How do you grip a patch of protein where acidic and basic side chains, asparagines and bare backbone surround a greasy isoleucine? A binder has to cover the hydrocarbon while giving nearby polar groups something in exchange for the water they lose. Here the target is a PTS EIIB type-1 domain-containing protein, and the binder is a nanobody. All structures and binding effects below are computed predictions, not laboratory measurements.

The target: MLKALSRVFKMLTQVNPNLVQDVDTIINAIGGMENLVETGACATRLRLTLKDTSIVNQKALKAHGAHGVVIIDERHIQIIYGVKANTYSQEMEERRIKHI

The starting nanobody: QVQLVESGGGLVQAEGSLRLSCLVSGDVSINKYMGWYRQAPGKQREFVARIWGNGTLDYADSVRGRFTISKDNSKKTLYLQMGSLQPEDTAVYYCRLLGRDIYWGQGTQVTVSS

The predicted pose of the binder on its target:
């Protein structure tokens, strides 16, 4: 438990230009920050609640490295990014909070 | 308050051209997702063309090669250049912007006669 929290803290305190650019790409592909209502992740999937999933640029996500894009319904989407999903979710949540 | 107003519709003969405009007013940037949609009588509103905040474009298959979406940031206006128009393009055309909320215009009628 403590080692998992320490690992996450380490990742968050290291400014990684690839992380910033990766999240910029994801945010653009989902239609911008204003489309993002809620962030989350499971082991390999970025799980997002959006205002409208129909505007998601799925081709851009796959070109960026997503293994798949699953539209659950008009508000919910899962993007299969593998082990990076949690790191992306945390950075996106930080931006969402600052955006509000 | 944000307002979207479409213009440029009208009656045109098949194979003709029209240019639609969508003027955006209010406190919002147009460097966001914007799109054109259309609705024919008795049908669901359908996607026509869109532009994402980074400038990436996409088109419905039925209009690819005939329609061109563009925007002019200085005029806060989204455009749809429609060429090689066919009767099946007859519809009310709507502009959409995803900002703080989802905004729609009132629509502009395009009628293509054979």
């Amino acid at each position: 438990m403590l080692k998992a929290l320490s690992r996450v803290f380490k990742m968050l305190t290291q400014v990684n230009p690839n992380l910033v650019q990766d999240v910029d790409t994801i945010i653009n592909a989902i239609g911008g920050m204003e489309n993002l209502v809620e962030t989350g992740a499971c082991a390999t999937r970025l799980r997002l609640t959006l205002k409208d999933t129909s505007i998601v640029n799925q081709k851009a996500l796959k070109a960026h490295g997503a293994h798949g894009v699953v539209i659950i319904d008009e508000r919910h989407i899962q993007i299969i990014y593998g082990v990076k999903a949690n790191t992306y979710s945390q950075e996106m949540e930080e931006r969402r909070i600052k955006h509000i | 308050q944000v307002q979207l107003v479409e213009s440029g519709g009208g009656l045109v003969q098949a194979e003709g051209s029209l240019r639609l405009s969508c003027l955006v007013s209010g406190d919002v940037s147009i460097n966001k997702y914007m799109g054109w949609y259309r609705q024919a009588p008795g049908k669901q509103r359908e996607f026509v063309a869109r532009i994402w905040g980074n400038g990436t474009l996409d088109y419905a298959d039925s209009v690819r090669g005939r329609f061109t979406i563009s925007k002019d940031n200085s005029k806060k206006t989204l455009y749809l250049q429609m060429g090689s128009l066919q009767p099946e393009d007859t519809a009310v055309y709507y502009c959409r912007l995803l900002g703080r909320d989802i905004y729609w215009g009132q629509g502009t009628q395009v009628t293509v006669s054979s």

Numbering is sequential along each chain, not an antibody scheme, and residues are the binder's unless marked as the target's. Each mutant alters the binding loops (CDR1 to CDR3) of the baseline, the best design so far.

## Position 54

Is tyrosine in place of Asn54 predicted to improve on the baseline? No, it is a step backward. In CDR2, Asn54 rests against the target's Asn28 and makes a backbone hydrogen bond to it. The mutant has no reliable bound structure, perhaps because the ring is too bulky here.

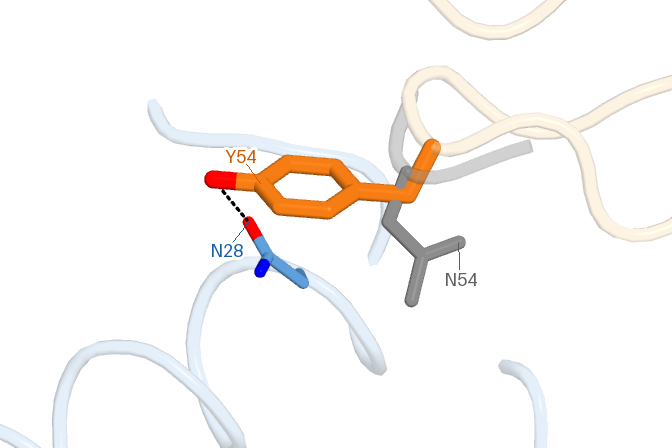
Tyrosine in place of Asn54 beside target Asn28, with the old side chain gray, the new one orange and target residues blue. These views use one predicted model apiece and draw its polar contacts as dashes; the text goes by what most predictions agree on, which may be fewer bonds.

## Positions 32 and 33

What happens to predicted affinity with arginine in place of Lys32 and serine in place of Tyr33? It falls sharply. In CDR1, Lys32 forms a salt bridge with the target's Glu34, while Tyr33 covers the target's Ile55. The mutant cannot be placed with confidence, and either mutation could be responsible.

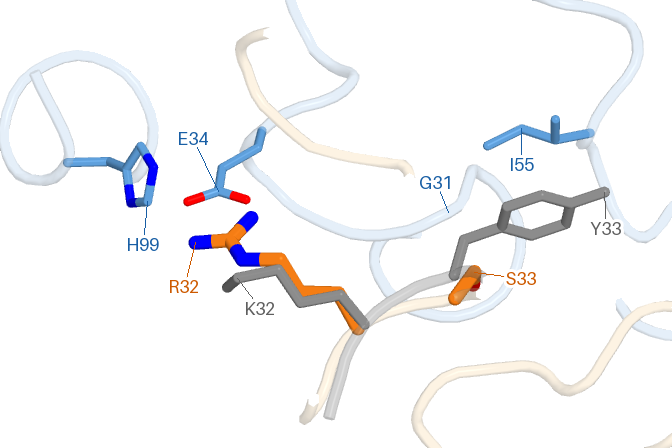
Arginine and serine in place of Lys32 and Tyr33, overlaid on the baseline pose near target Gly31, Glu34 and Ile55.

## Position 53

Does aspartate in place of Gly53 weaken predicted binding? Yes, greatly. Gly53 only grazes the target's Asn28, and no dependable complex emerges for the mutant. This CDR2 turn may need glycine's flexibility or lack room for a charged side chain.

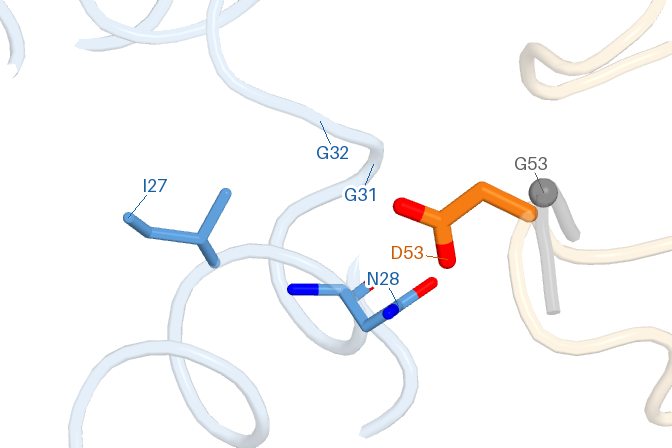
Aspartate in place of Gly53, overlaid on the baseline pose near target Ile27, Asn28, Gly31 and Gly32.

## Position 52

Tighter or looser binding with tyrosine in place of Trp52? Tighter, by prediction. Tryptophan hydrogen-bonds to the backbone of target Ile55 and leans on target Asn57. Tyrosine does the same, but also packs against target Gly31 and bonds to the backbone of target Asn57. The slimmer ring and its hydroxyl seem to suit this exposed backbone, although Leu98 loses touch with target Ile55. Tyr52 joins the baseline.

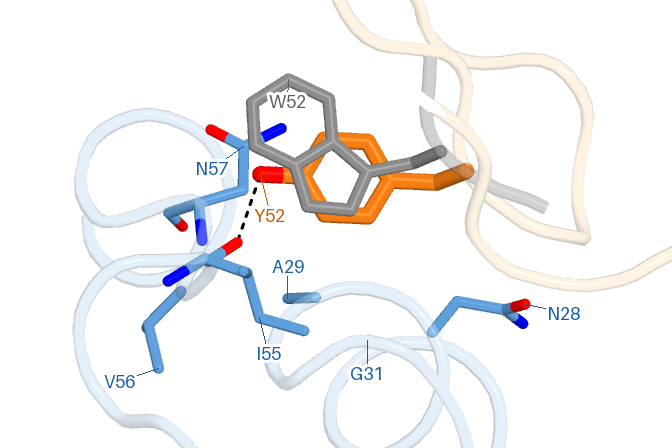
Tyrosine in place of Trp52, among target Gly31, Ile55 and Asn57.

## Position 100

Compared with the new baseline, does tyrosine in place of Arg100 improve binding? No, predicted binding declines. Either residue at this CDR3 position makes a backbone hydrogen bond to the target's Lys51, so the contacts do not explain the drop. Losing the positive charge may matter.

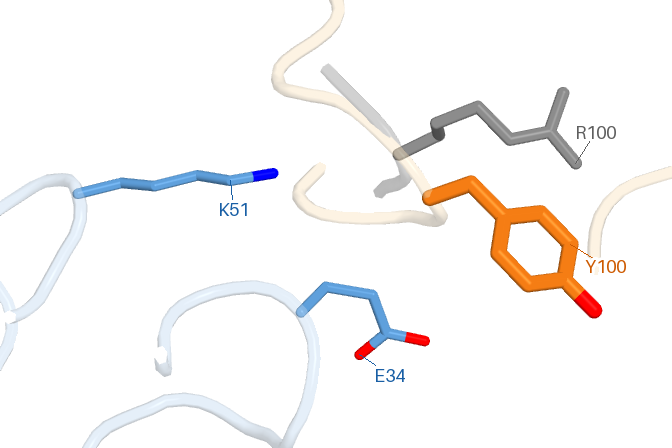
Tyrosine in place of Arg100, near target Glu34 and Lys51.

## Position 52 again

Is aspartate in place of Tyr52 a predicted improvement? No, it is a large step backward. Tyr52 lies against the target's Gly31 and Asn57 and hydrogen-bonds to target backbone, whereas the mutant finds no convincing fit. Aspartate is probably too short, and it cannot donate a hydrogen bond as tyrosine and tryptophan can.

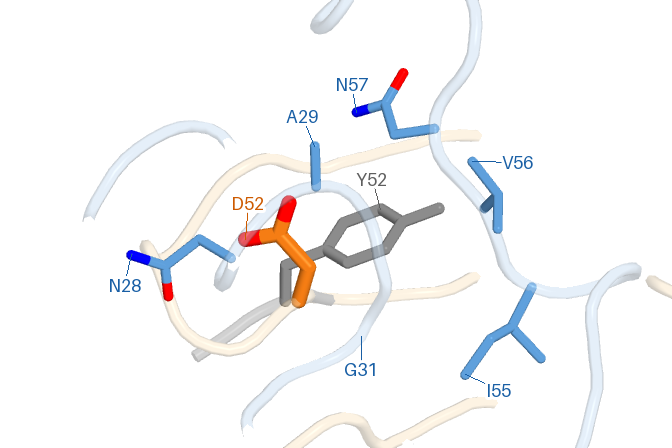
Aspartate in place of Tyr52, overlaid on the baseline pose near target Gly31, Ile55 and Asn57.

## Position 98

What does isoleucine in place of Leu98 do to affinity? Predicted affinity rises. Leucine packs only against the target's Asn35, while isoleucine also reaches the target's Glu34 and Ile55. Branching closer to the backbone apparently fits this surface better. Neighboring Gly99 gains a backbone hydrogen bond to target Lys51, though Arg50 loses its bond to the backbone of target Ser54. Ile98 is carried forward.

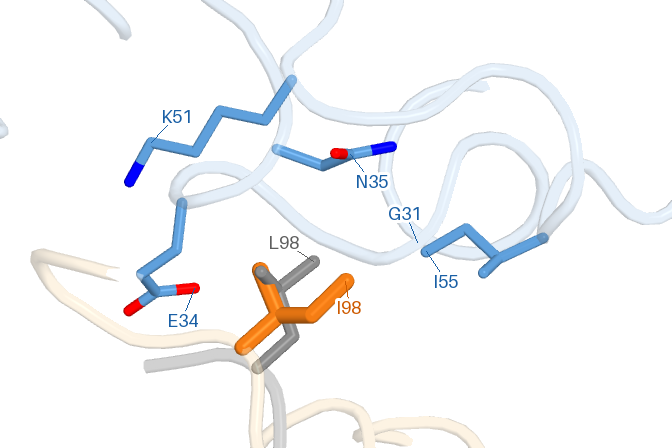
Isoleucine in place of Leu98, among target Glu34, Asn35 and Ile55.

## Position 102

Does threonine in place of Ile102 make a weaker binder? Yes, it is predicted to. Ile102 brushes the target's Lys51, while threonine makes no lasting contact. Arg50 gains hydrogen bonds to the backbone of target Ser54 and Ile55, but Ile98 slips off target Asn35. Ile102 may help position CDR3.

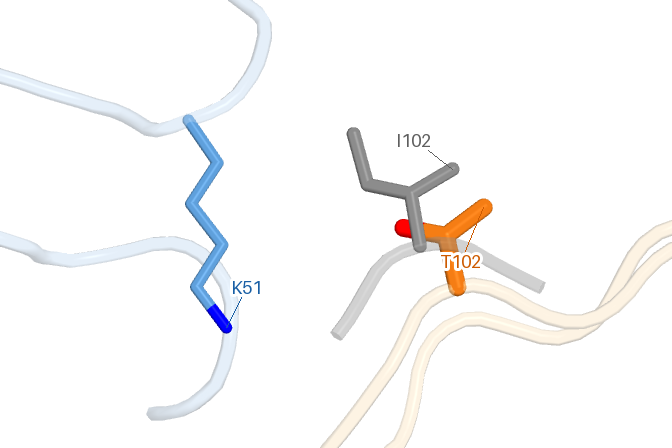
Threonine in place of Ile102, near target Lys51.

## Position 33

Is modelled binding tighter or looser with tryptophan in place of Tyr33? Neither, really. Both rings cover the target's Ile55, and tryptophan extends to the target's Gly31. Arg50 also picks up target Ser54 and Ile55. The additions bring no clear benefit, so Tyr33 stays.

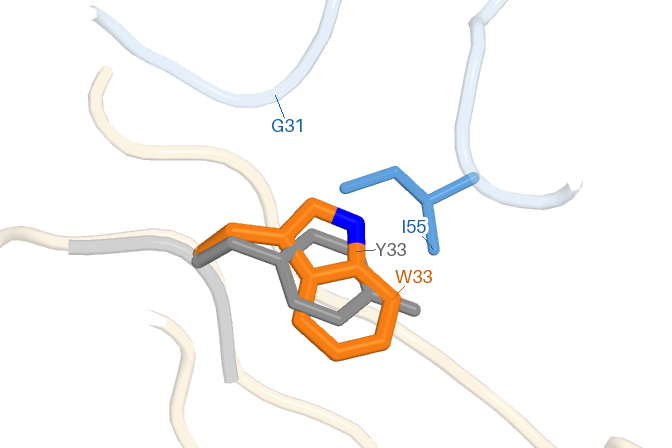
Tryptophan in place of Tyr33, beside target Gly31 and Ile55.

## Positions 100 and 102

Against the baseline, do glycine in place of Arg100 and asparagine in place of Ile102 improve binding? No, computed binding declines. Gly100 keeps the backbone hydrogen bond to target Lys51, but Asn102 loses isoleucine's light touch there. Ile98 leaves target Glu34 and Asn35, and Gly99 loses its bond to target Lys51. This loosening of CDR3 seems to outweigh new contacts from Arg50 and Tyr52, though neither mutation can be singled out.

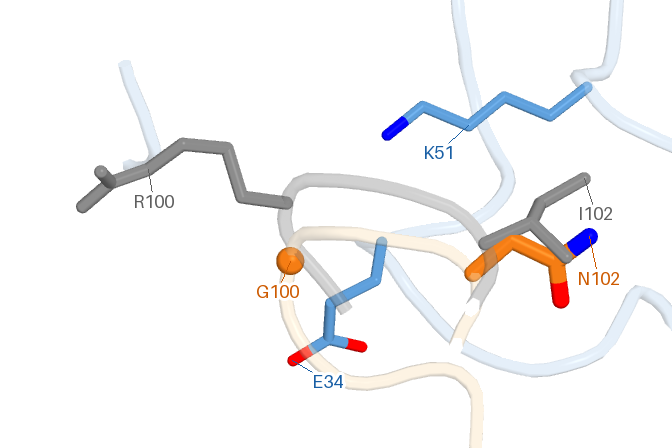
Glycine and asparagine in place of Arg100 and Ile102, near target Glu34 and Lys51.

## Position 33 again

Is phenylalanine in place of Tyr33 expected to beat the baseline? No, they are roughly equal. The ring still sits on target Ile55, suggesting that the hydroxyl is dispensable. Arg50 gains contacts with target Ser54 and Ile55, and Gly53 a backbone hydrogen bond to target Asn28, to no net advantage. The baseline keeps tyrosine.

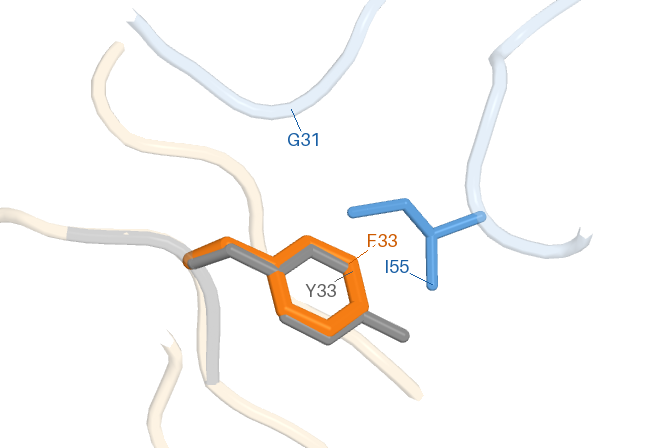
Phenylalanine in place of Tyr33, beside target Gly31 and Ile55.

## Positions 54 and 101

How does affinity respond to aspartate in place of Asn54 and phenylalanine in place of Asp101? It is predicted to fall steeply. Asn54 packs against and hydrogen-bonds to target Asn28, while Asp101 just skims target Lys51. The mutant yields no trustworthy complex, and the new charge in CDR2, the new ring in CDR3 or both could be the cause.

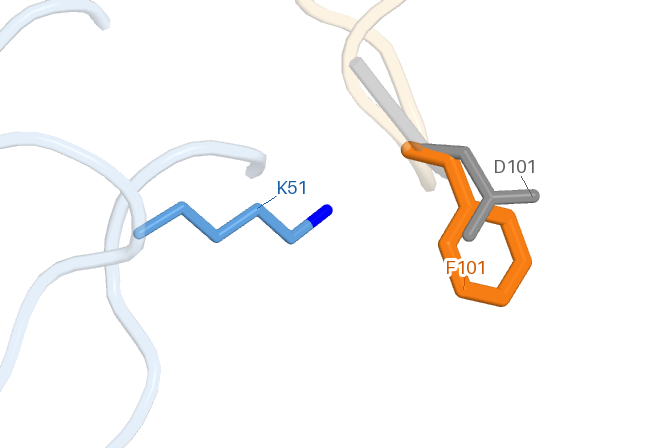
Phenylalanine in place of Asp101, overlaid on the baseline pose near target Lys51.

## Position 102 again

Is predicted binding weaker with leucine in place of Ile102? Yes, it is. Leucine actually packs more fully against target Lys51, and Arg50 gains contacts with target Ser54 and Ile55, so the contacts leave this loss unexplained.

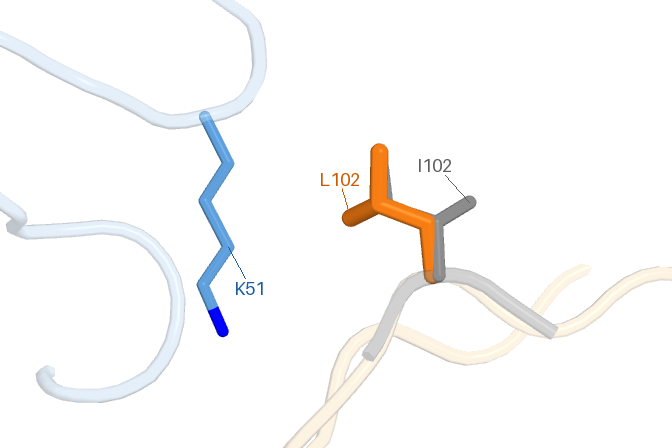
Leucine in place of Ile102, beside target Lys51.

## Position 96

Tighter or looser with proline in place of Arg96? Far looser, the prediction says. Arg96 forms a salt bridge with the target's Asp52, and the mutant has no well-defined binding position. Proline cannot make that bridge and may also distort the base of CDR3.

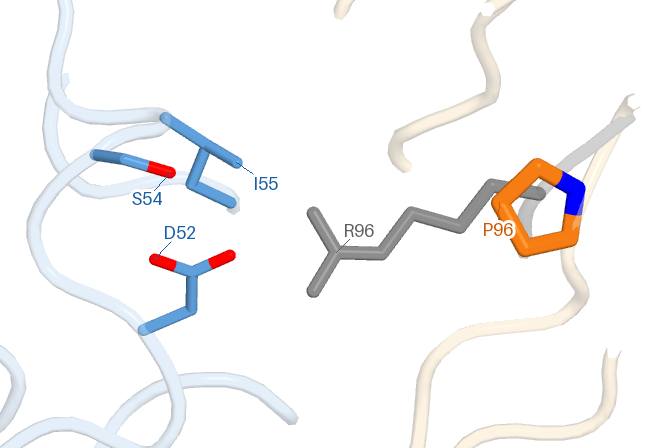
Proline in place of Arg96, overlaid on the baseline pose near target Asp52, Ser54 and Ile55.

## Positions 32 and 56

Do arginine in place of Lys32 and valine in place of Thr56 improve on the baseline's binding? Yes, predicted binding improves. Arginine keeps lysine's packing and salt bridge with target Glu34. Thr56 grazes target Asn28 and Asn57, valine only the latter, and Asn54 loses its hydrogen bonds to target Asn28. These contacts do not explain the gain, and neither mutation can claim it alone.

Both enter the baseline. Since Arg32 is acceptable here, serine at position 33 becomes the likelier cause of the earlier CDR1 loss.

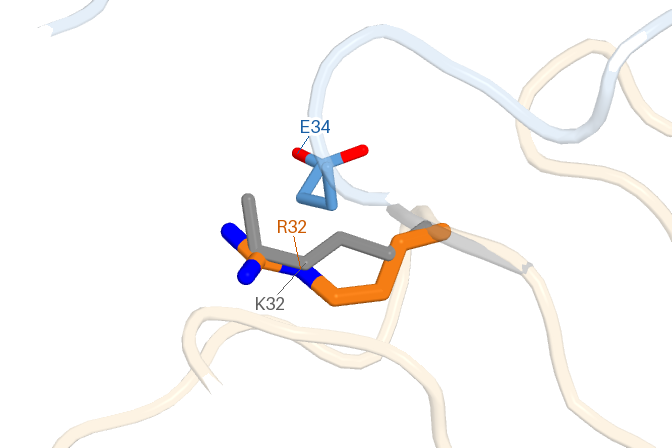
Arginine in place of Lys32, beside target Glu34.

## Position 98 again

Does aspartate in place of Ile98 come out ahead in the prediction? No, it falls far behind. Ile98 nestles against the target's Glu34, Asn35 and Ile55, while the mutant cannot be placed reliably. A carboxylate would probably be costly to bury there and be repelled by the target's glutamate.

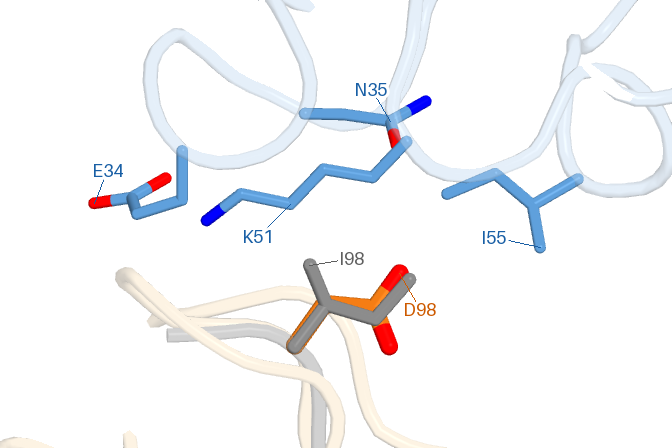
Aspartate in place of Ile98, overlaid on the baseline pose near target Glu34, Asn35 and Ile55.

## Position 100 again

What happens to affinity with lysine in place of Arg100? Predicted affinity holds steady. The backbone hydrogen bond to target Lys51 persists, as it does with tyrosine, so lysine's better showing hints that a flexible, positive side chain matters. Arg100 stays.

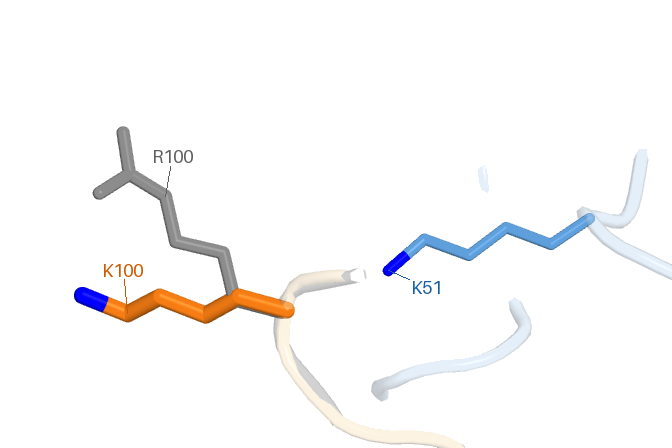
Lysine in place of Arg100, near target Lys51.

## What this target wants

The best design carries Arg32, Tyr52, Val56 and Ile98. Its modelled interface is confident, and it is predicted to bind far better than the starting nanobody.

Its sequence: QVQLVESGGGLVQAEGSLRLSCLVSGDVSINRYMGWYRQAPGKQREFVARIYGNGVLDYADSVRGRFTISKDNSKKTLYLQMGSLQPEDTAVYYCRLIGRDIYWGQGTQVTVSS

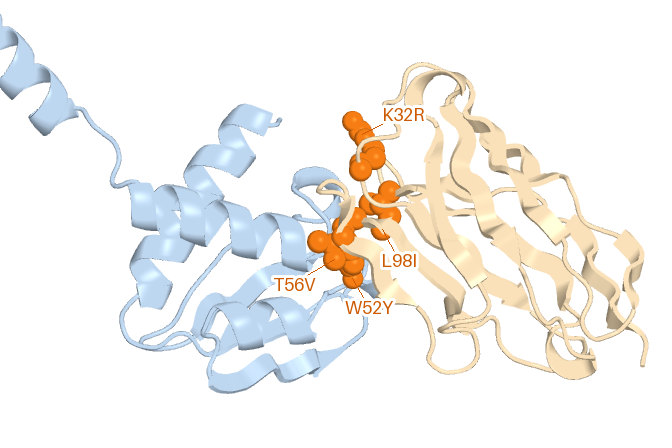
The final complex, with the target pale blue, the binder pale orange and the side chains that differ from the start as orange spheres.

The predictions favor positive side chains facing the target's acids: Arg32 at target Glu34 and Arg96 at target Asp52. Over the target's Ile55, they favor an aromatic ring at position 33, where tyrosine, phenylalanine and tryptophan do about equally well, and isoleucine over leucine at 98. At 52 they prefer tyrosine, which combines packing with hydrogen bonding to target backbone.

Around that core, they favor keeping Gly53 and Asn54 beside target Asn28, arginine or lysine at 100, and isoleucine at 102, with the CDR3 backbone bonding to target Lys51. Val56 has support only alongside Arg32.

The mutations to avoid are aspartate at 52, 53 or 98, proline at 96, tyrosine at 54 or 100, threonine or leucine at 102, and probably serine at 33. Every mutant that introduces an aspartate is predicted to bind far worse, while conservative changes of shape at 52 and 98 bring clear predicted gains.